# Side chains at the interface of a minibinder with lysozyme M1

A helix-borne tryptophan was the landmark of this site on lysozyme M1, a cell-wall-cleaving enzyme from Streptomyces globisporus. Most of the surface around it was built from loops that mixed aromatic, polar and charged side chains.

Target sequence: DTSGVQGIDVSHWQGSINWSSVKSAGMSFAYIKATEGTNYKDDRFSANYTNAYNAGIIRGAYHFARPNASSGTAQADYFASNGGGWSRDNRTLPGVLDIEHNPSGAMCYGLSTTQMRTWINDFHARYKARTTRDVVIYTTASWWNTCTGSWNGMAAKSPFWVAHWGVSAPTVPSGFPTWTFWQYSATGRVGGVSGDVDRNKFNGSAARLLALANNTA

Starting binder, 86 residues: MELDEEGVRNLKEFVEANAPKDPALAKRFQLPKSFIMAARTPQEFLLARRIAKYWLDHASRMTDDSADLEFLRRIREGADALFKRQ

The two are predicted to dock like this:
């Protein structure tokens, strides 16, 4: 679904990106990988983050969660200190907690639903303390329901970025009233990016996207 | 999002017949391999691809052996070939 306010999300995996071409292709926003755990910074974050800004893209950073490696508080501090911050500059979205299937082990990282809920709540609380912004949560409905026990405790706190590919409308986890961002493709093609790129839709107008960025919603 | 049947077949055949020579890399490849072999739907292959690419990032920082670097290249190529292009 290429209608509405469109954006991409990237990491070093996409290689060198021509951000002027991305803007010309109709992308309004981007989320760019900054950190993972407490000991990894994406090698292309600084270039991507700066170049997206200079091209007129409203962009933010994302953090890949490793809930079994360290506390939510420690990872939020690392994220905020290493590119995940926020400023009122008409170009910066609140940062994202990317929490999804453990790519190197058990789906829920060996944590119980109670432990996972605590971890996520602690990440959110510390990110908000550091930045004044509620972190955006990126995940799938399936992961959320399985690994948090269909927890509704973040619905009033965090905007939700749902990943649900190849469908006409996303499935939102129970407890969340709607989605803010929808990752609808992991095989997108966008001018300025070589190969596949994640494509996203914002649930609102361009004015509403800017309001979210500037915290004037 | 349409699977490329030849790409899927090629990747499954490759991972079934081959493994990294480094024992630590081979052990860590078991998870991506299991997801690749079990996947049937486009959604399952997208997850398998993400898991394989995460492994590739780790592996690329851990080896300079030419045979294992070639294995990594083949996995990247196979992952990139799973879906038809526009």
């Amino acid at each position: 679904d290429t209608s509405g306010v469109q954006g991409i999300d990237v990491s070093h995996w996409q290689g060198s990106i021509n951000w002027s071409s991305v803007k010309s292709a109709g992308m309004s926003f981007a989320y760019i990988k900054a950190t993972e755990g407490t000991n990894y910074k994406d090698d292309r974050f600084s270039a991507n983050y700066t170049n997206a800004y200079n091209a007129g893209i409203i962009r933010g950073a994302y953090h890949f969660a490793r809930p079994n490696a360290s506390s939510g508080t420690a990872q939020a501090d690392y994220f905020a200190s290493n590119g995940g911050g926020w400023s009122r500059d008409n170009r910066t979205l609140p940062g994202v907690l990317d929490i999804e299937h453990n790519p190197s082990g058990a789906m829920c990282y060996g944590l119980s639903t109670t432990q996972m809920r605590t971890w996520i709540n602690d990440f959110h609380a510390r990110y908000k303390a550091r930045t004044t912004r509620d972190v955006v949560i990126y995940t799938t409905a399936s992961w959320w329901n399985t690994c948090t026990g269909s927890w509704n405790g973040m619905a009033a706190k965090s905007p939700f970025w749902v990943a649900h590919w190849g469908v006409s409308a996303p499935t939102v986890p129970s407890g969340f009233p709607t989605w803010t961002f929808w990752q609808y493709s992991a095989t997108g093609r966008v001018g300025g990016v070589s190969g596949d790129v994640d494509r996203n839709k914002f649930n609102g107008s361009a004015a509403r996207l800017l309001a979210l960025a500037n915290n004037t919603a | 999002m349409e699977l490329d049947e030849e790409g899927v077949r090629n990747l499954k055949e490759f991972v079934e017949a081959n493994a990294p020579k480094d024992p630590a890399l081979a052990k860590r490849f078991q998870l991506p391999k299991s997801f690749i072999m079990a996947a049937r739907t486009p959604q399952e292959f997208l997850l398998a691809r993400r898991i394989a690419k995460y492994w590739l990032d780790h592996a690329s920082r851990m080896t300079d052996d030419s045979a294992d670097l070639e294995f990594l290249r083949r996995i990247r190529e196979g992952a990139d070939a799973l879906f038809k292009r526009q």

The binder made most of its contacts through helix 3, which reached from target W165 to the landmark W13. Helix 2 met the target loop around P103, and helix 4 also touched W13. All structures and changes in binding described here were computed, and none was measured.

## Y54N

With Y54N, the binder was predicted to bind the target far more tightly. The helix 3 tyrosine had hydrogen-bonded to target E36 and lain against P103. Asparagine kept P103, reached target F64 and hydrogen-bonded to E100 instead, while binder R50 lost its salt bridge to E100. Binder L31 and I51 also settled against target H101, suggesting that the smaller side chain allowed a closer fit. Y54N was carried forward.

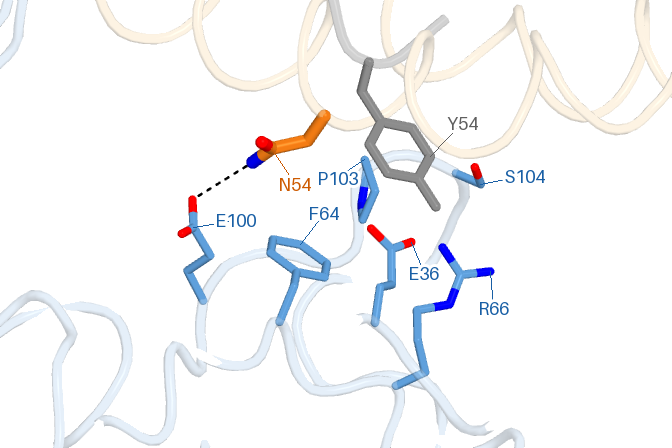
Y54N near target E36, F64, E100 and P103, with the old side chain gray, the new one orange and target residues blue. Dashes in these pictures mark polar contacts in a single prediction; the text counts only contacts that most of the models share.

## K53T

Within the binder, K53T left the predicted affinity about where it was. The helix 3 lysine had rested on target W13, which threonine hardly reached. Either that contact was worth little, or gains elsewhere, including a salt bridge from binder R61 to target E36, offset its loss. K53 stayed.

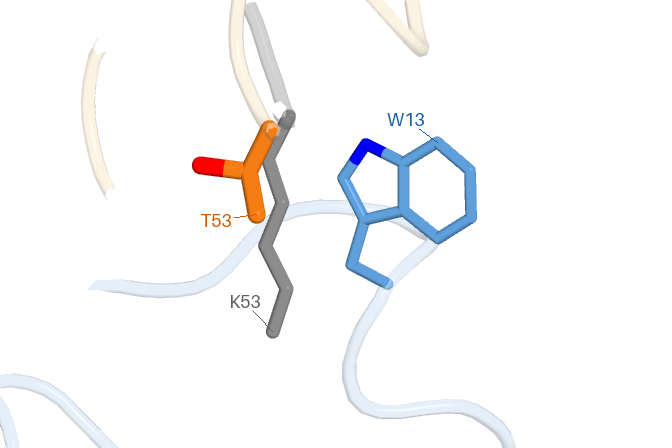
K53T beside target W13.

## R61W

With R61W, the modelled hold on the target loosened sharply. The helix 3 arginine had leaned on target Y40, and tryptophan touched both Y40 and N39, while binder I51 lost target P103. The contacts did not readily explain so large a drop, although a flexible cation may suit the neighborhood of acidic target E36 better than a rigid indole. R61 was retained.

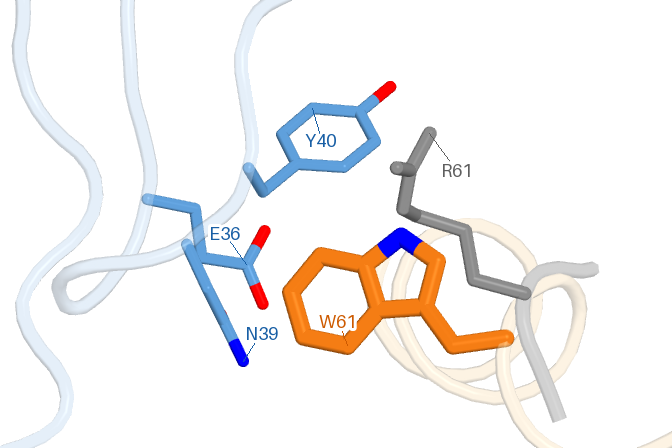
R61W with target E36, N39 and Y40.

## I75L and R76A

With I75L and R76A, the binder was expected to bind slightly more tightly. Both lay in helix 4, where position 75 made no lasting target contact with either side chain. Alanine at 76 still touched target W13, so that contact did not need arginine's length. Against target P103, binder W55 replaced I51. The small gain could not be assigned to either substitution, and both entered the best design so far.

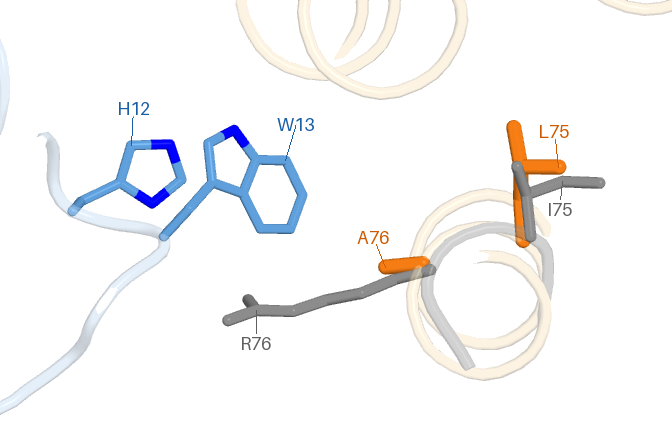
I75L and R76A, shown with target H12 and W13.

## R28D, F35Y and R50W

Together, R28D, F35Y and R50W greatly decreased the computed affinity. R50, in helix 3, had lain on target W165, hydrogen-bonded to Y138 and formed a salt bridge with D198. Tryptophan packed against target E100, Y138, T140 and W165 but made neither polar interaction. In helix 2, D28 kept the contact with target S104, and Y35 added a hydrogen bond to target H101. Removing a cation from an acidic pocket seemed the likeliest cause, though no variant isolated it. None of these substitutions was kept.

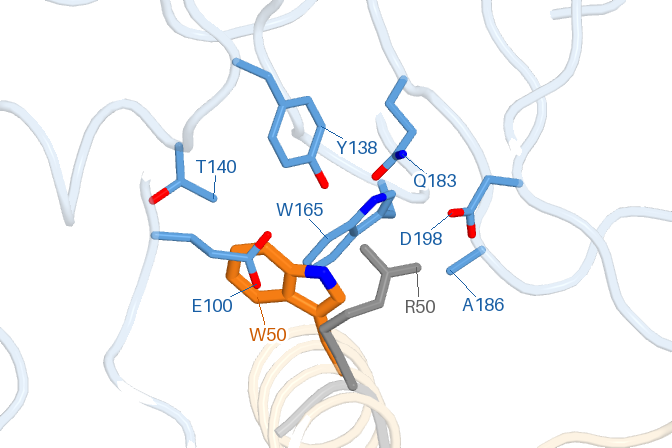
R50W among target E100, Y138, T140, W165 and D198.

## F35Y, N54L and L56Y

With F35Y, N54L and L56Y, the binder's predicted grip loosened. Leucine at 54 still lay against target F64 and P103 but could not donate asparagine's hydrogen bond to E100. Y35 this time only grazed target H101, while Y56 stayed on target W13 as leucine had. The missing hydrogen bond was one plausible cost and tyrosine at 35 another. New salt bridges from binder R50 to target D98 and E100 evidently did not compensate, and the variant was dropped.

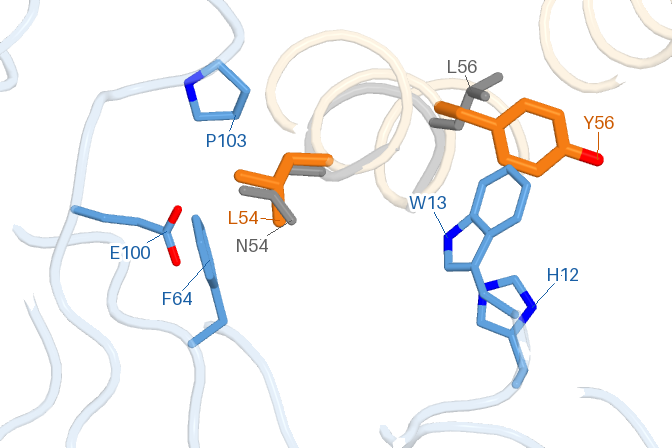
N54L and L56Y with target W13, F64, E100 and P103.

## M1Q, D57I and R85V

With M1Q, D57I and R85V, the modelled binder bound about as tightly as the best design so far. D57, in helix 3, had hydrogen-bonded to target H12 and W13 and paired with K33, but it also sat near the like charge of E36. Isoleucine traded this for packing on target H12, W13 and Y40. Similarly, V85 gave up both a salt bridge to target D196 and a repulsion from R189, so gains and losses may have cancelled. Q1 remained on target T187. The substitutions were not adopted.

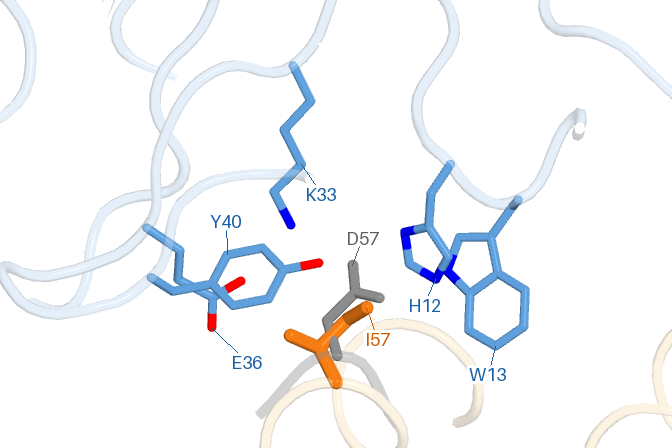
D57I among target H12, W13, K33, E36 and Y40.

## V15L, L46A and H58S

The combination of V15L, L46A and H58S did not appreciably alter the predicted affinity. Position 15, in helix 1, had no persistent target contact before or after. In helix 3, alanine at 46 still touched target W165, whereas serine at 58 lost histidine's contact with target R66. Neither the leucine nor the histidine seemed essential in this combination, but the best design so far stood.

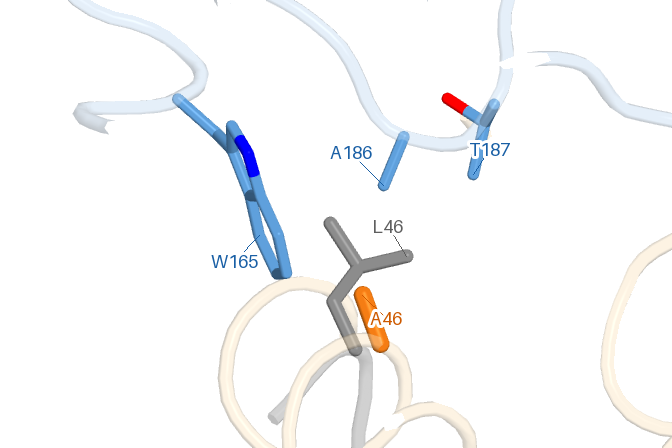
L46A near target W165, A186 and T187.

## K53E and D57E

With K53E and D57E, the computed hold became far looser. E53 still rested on target W13. E57 kept its links to target H12 and K33 but hydrogen-bonded to Y40 in place of W13, and its longer reach put it near D42 as well as E36. Binder W55 also came away from target P103 and S104. A more negative helix facing these carboxylates was probably unfavorable, though the two effects could not be separated. Both substitutions were discarded.

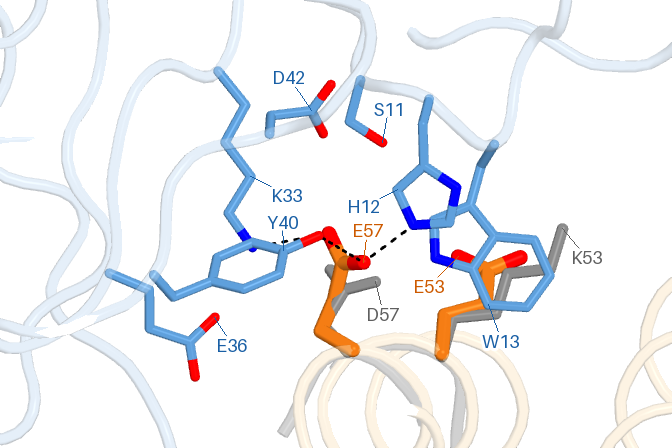
K53E and D57E with target H12, W13, K33, E36, Y40 and D42.

## L46I and K53L

With L46I and K53L, the binder was predicted to bind far less tightly. I46 kept target W165 and added A186, and L53 lay on target W13 as lysine had. Binder H58 lost target R66, but that had also happened with H58S at no net cost. The contacts left this large drop unexplained, and neither substitution was kept.

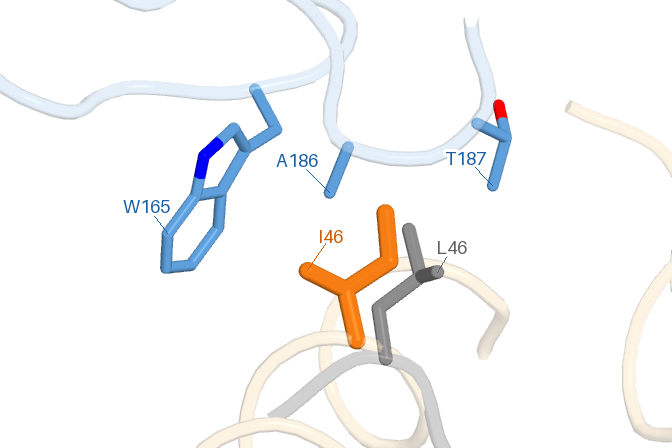
L46I beside target W165, A186 and T187.

## M1L, K53V and L56M

Within the binder, M1L, K53V and L56M decreased the expected affinity. Each position kept its partner: target T187 for residue 1, and target W13 for 53 and 56. Elsewhere, binder R28 and W55 lost contacts with target S104 and P103 respectively, and binder D57 approached acidic target D42. A hydrophobic residue at 53 had again accompanied a loss, but the tolerated K53T argued against loss of charge as the sole cause. The variant was set aside.

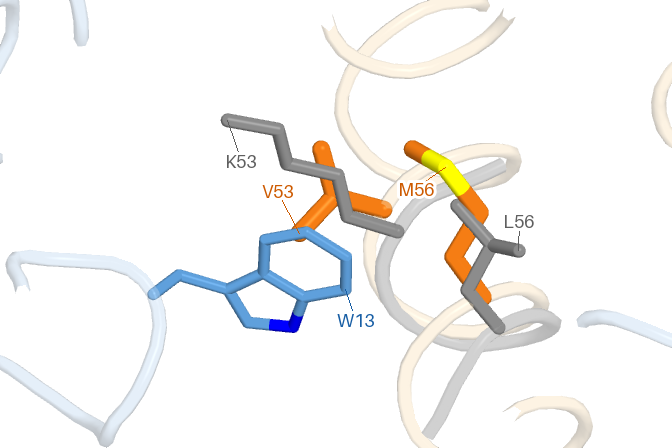
K53V and L56M against target W13.

## R28S, H58E and R85K

With R28S, H58E and R85K, the predicted hold on the target tightened. Histidine at 58 had simply leaned on target R66, whereas glutamate formed a salt bridge with it and a hydrogen bond to target S104. S28 still touched S104, and K85 lost the salt bridge to target D196 while remaining near R189. Binder R50 regained its pairing with target E100. The charge match at 58 was the most appealing explanation, although it was not tested alone. All three substitutions were carried forward.

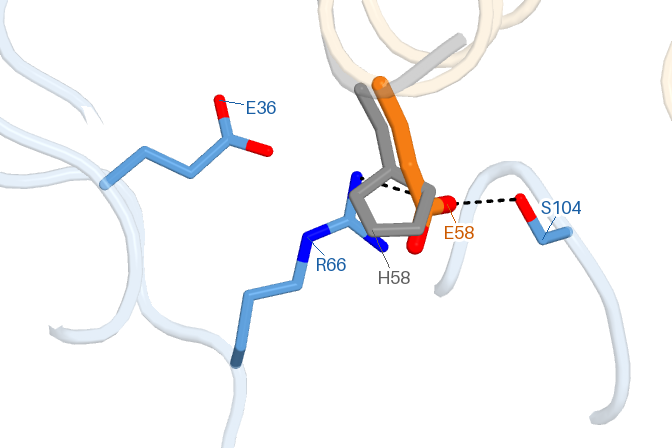
H58E with target E36, R66 and S104.

## L56I

With L56I, the binder appeared in the prediction to bind about as tightly as before. Both isomers lay against target W13, suggesting that branching mattered little there. A few contacts elsewhere lapsed without evident cost, including the salt bridge from binder R50 to target E100. L56 stayed.

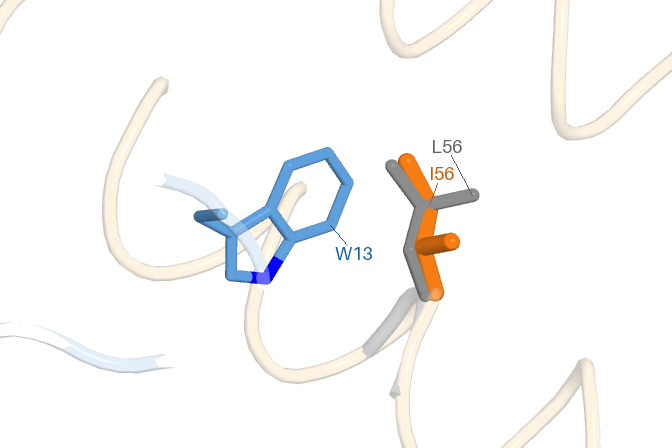
L56I against target W13.

## L31T and W55Y

The pair L31T and W55Y left the computed affinity essentially unaltered. In helix 2, threonine gave up leucine's contact with target H101, kept P103 and S104, and hydrogen-bonded to the backbone of G105. Y55 only brushed target P103 and S104, where tryptophan had packed, and binder E58 lost its hydrogen bond to S104. The new backbone bond may have balanced these losses. Neither substitution was adopted.

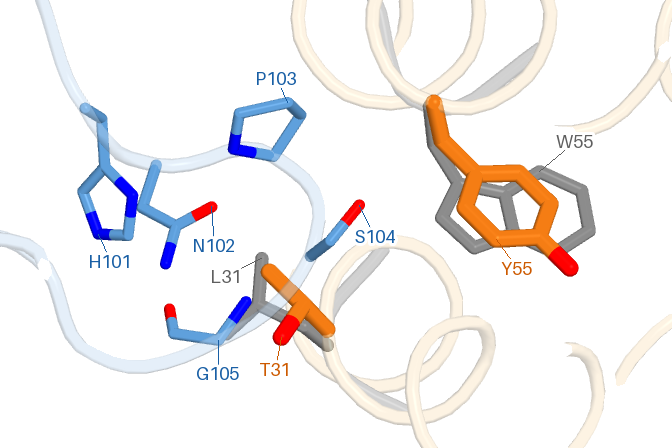
L31T and W55Y along the target loop from H101 to G105.

## The resulting design and what the target favored

The best design overall carried R28S, Y54N, H58E, I75L, R76A and R85K. It was predicted to bind far better than the start, with a confidently modelled interface.

Final sequence: MELDEEGVRNLKEFVEANAPKDPALAKSFQLPKSFIMAARTPQEFLLARRIAKNWLDEASRMTDDSADLEFLRRLAEGADALFKKQ

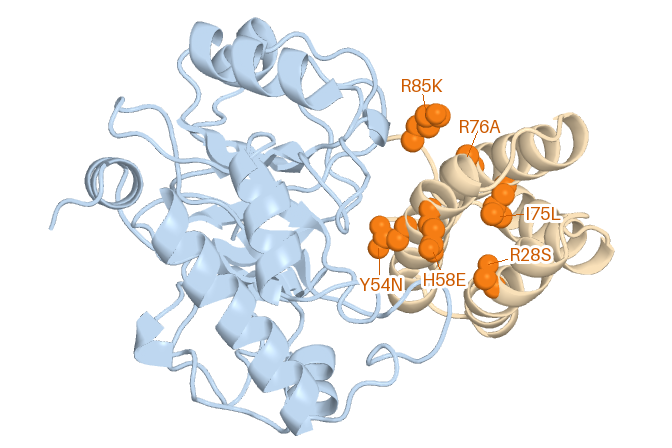
The whole final complex, with the target pale blue, the binder pale orange and side chains that differ from the start as orange spheres.

The predictions favored an interface carried by binder helix 3, with polar side chains matched to their neighbors. The clearest preferences, each from a single substitution, were asparagine over tyrosine at 54, beside target F64 and E100, and arginine over tryptophan at 61, beside target E36 and Y40. Combined variants supported arginine at 50, lying on target W165 and bonding to Y138 and D198, and glutamate at 58, facing target R66. Binder R49 paired with target D196 but was never varied.

Around this core, the predictions were more permissive. Target W13 accepted leucine or isoleucine at binder position 56, lysine or threonine at 53, and alanine at 76. The target loop around P103 accepted either hydrophobic packing from binder 31 and 55 or a more polar pair.

The predictions disfavored bulky aromatics at binder 54 and 61, and probably at 50. With less certainty about individual causes, they also argued against glutamates at both 53 and 57, aliphatic residues at 53 or 54, isoleucine at 46 and tyrosine at 35.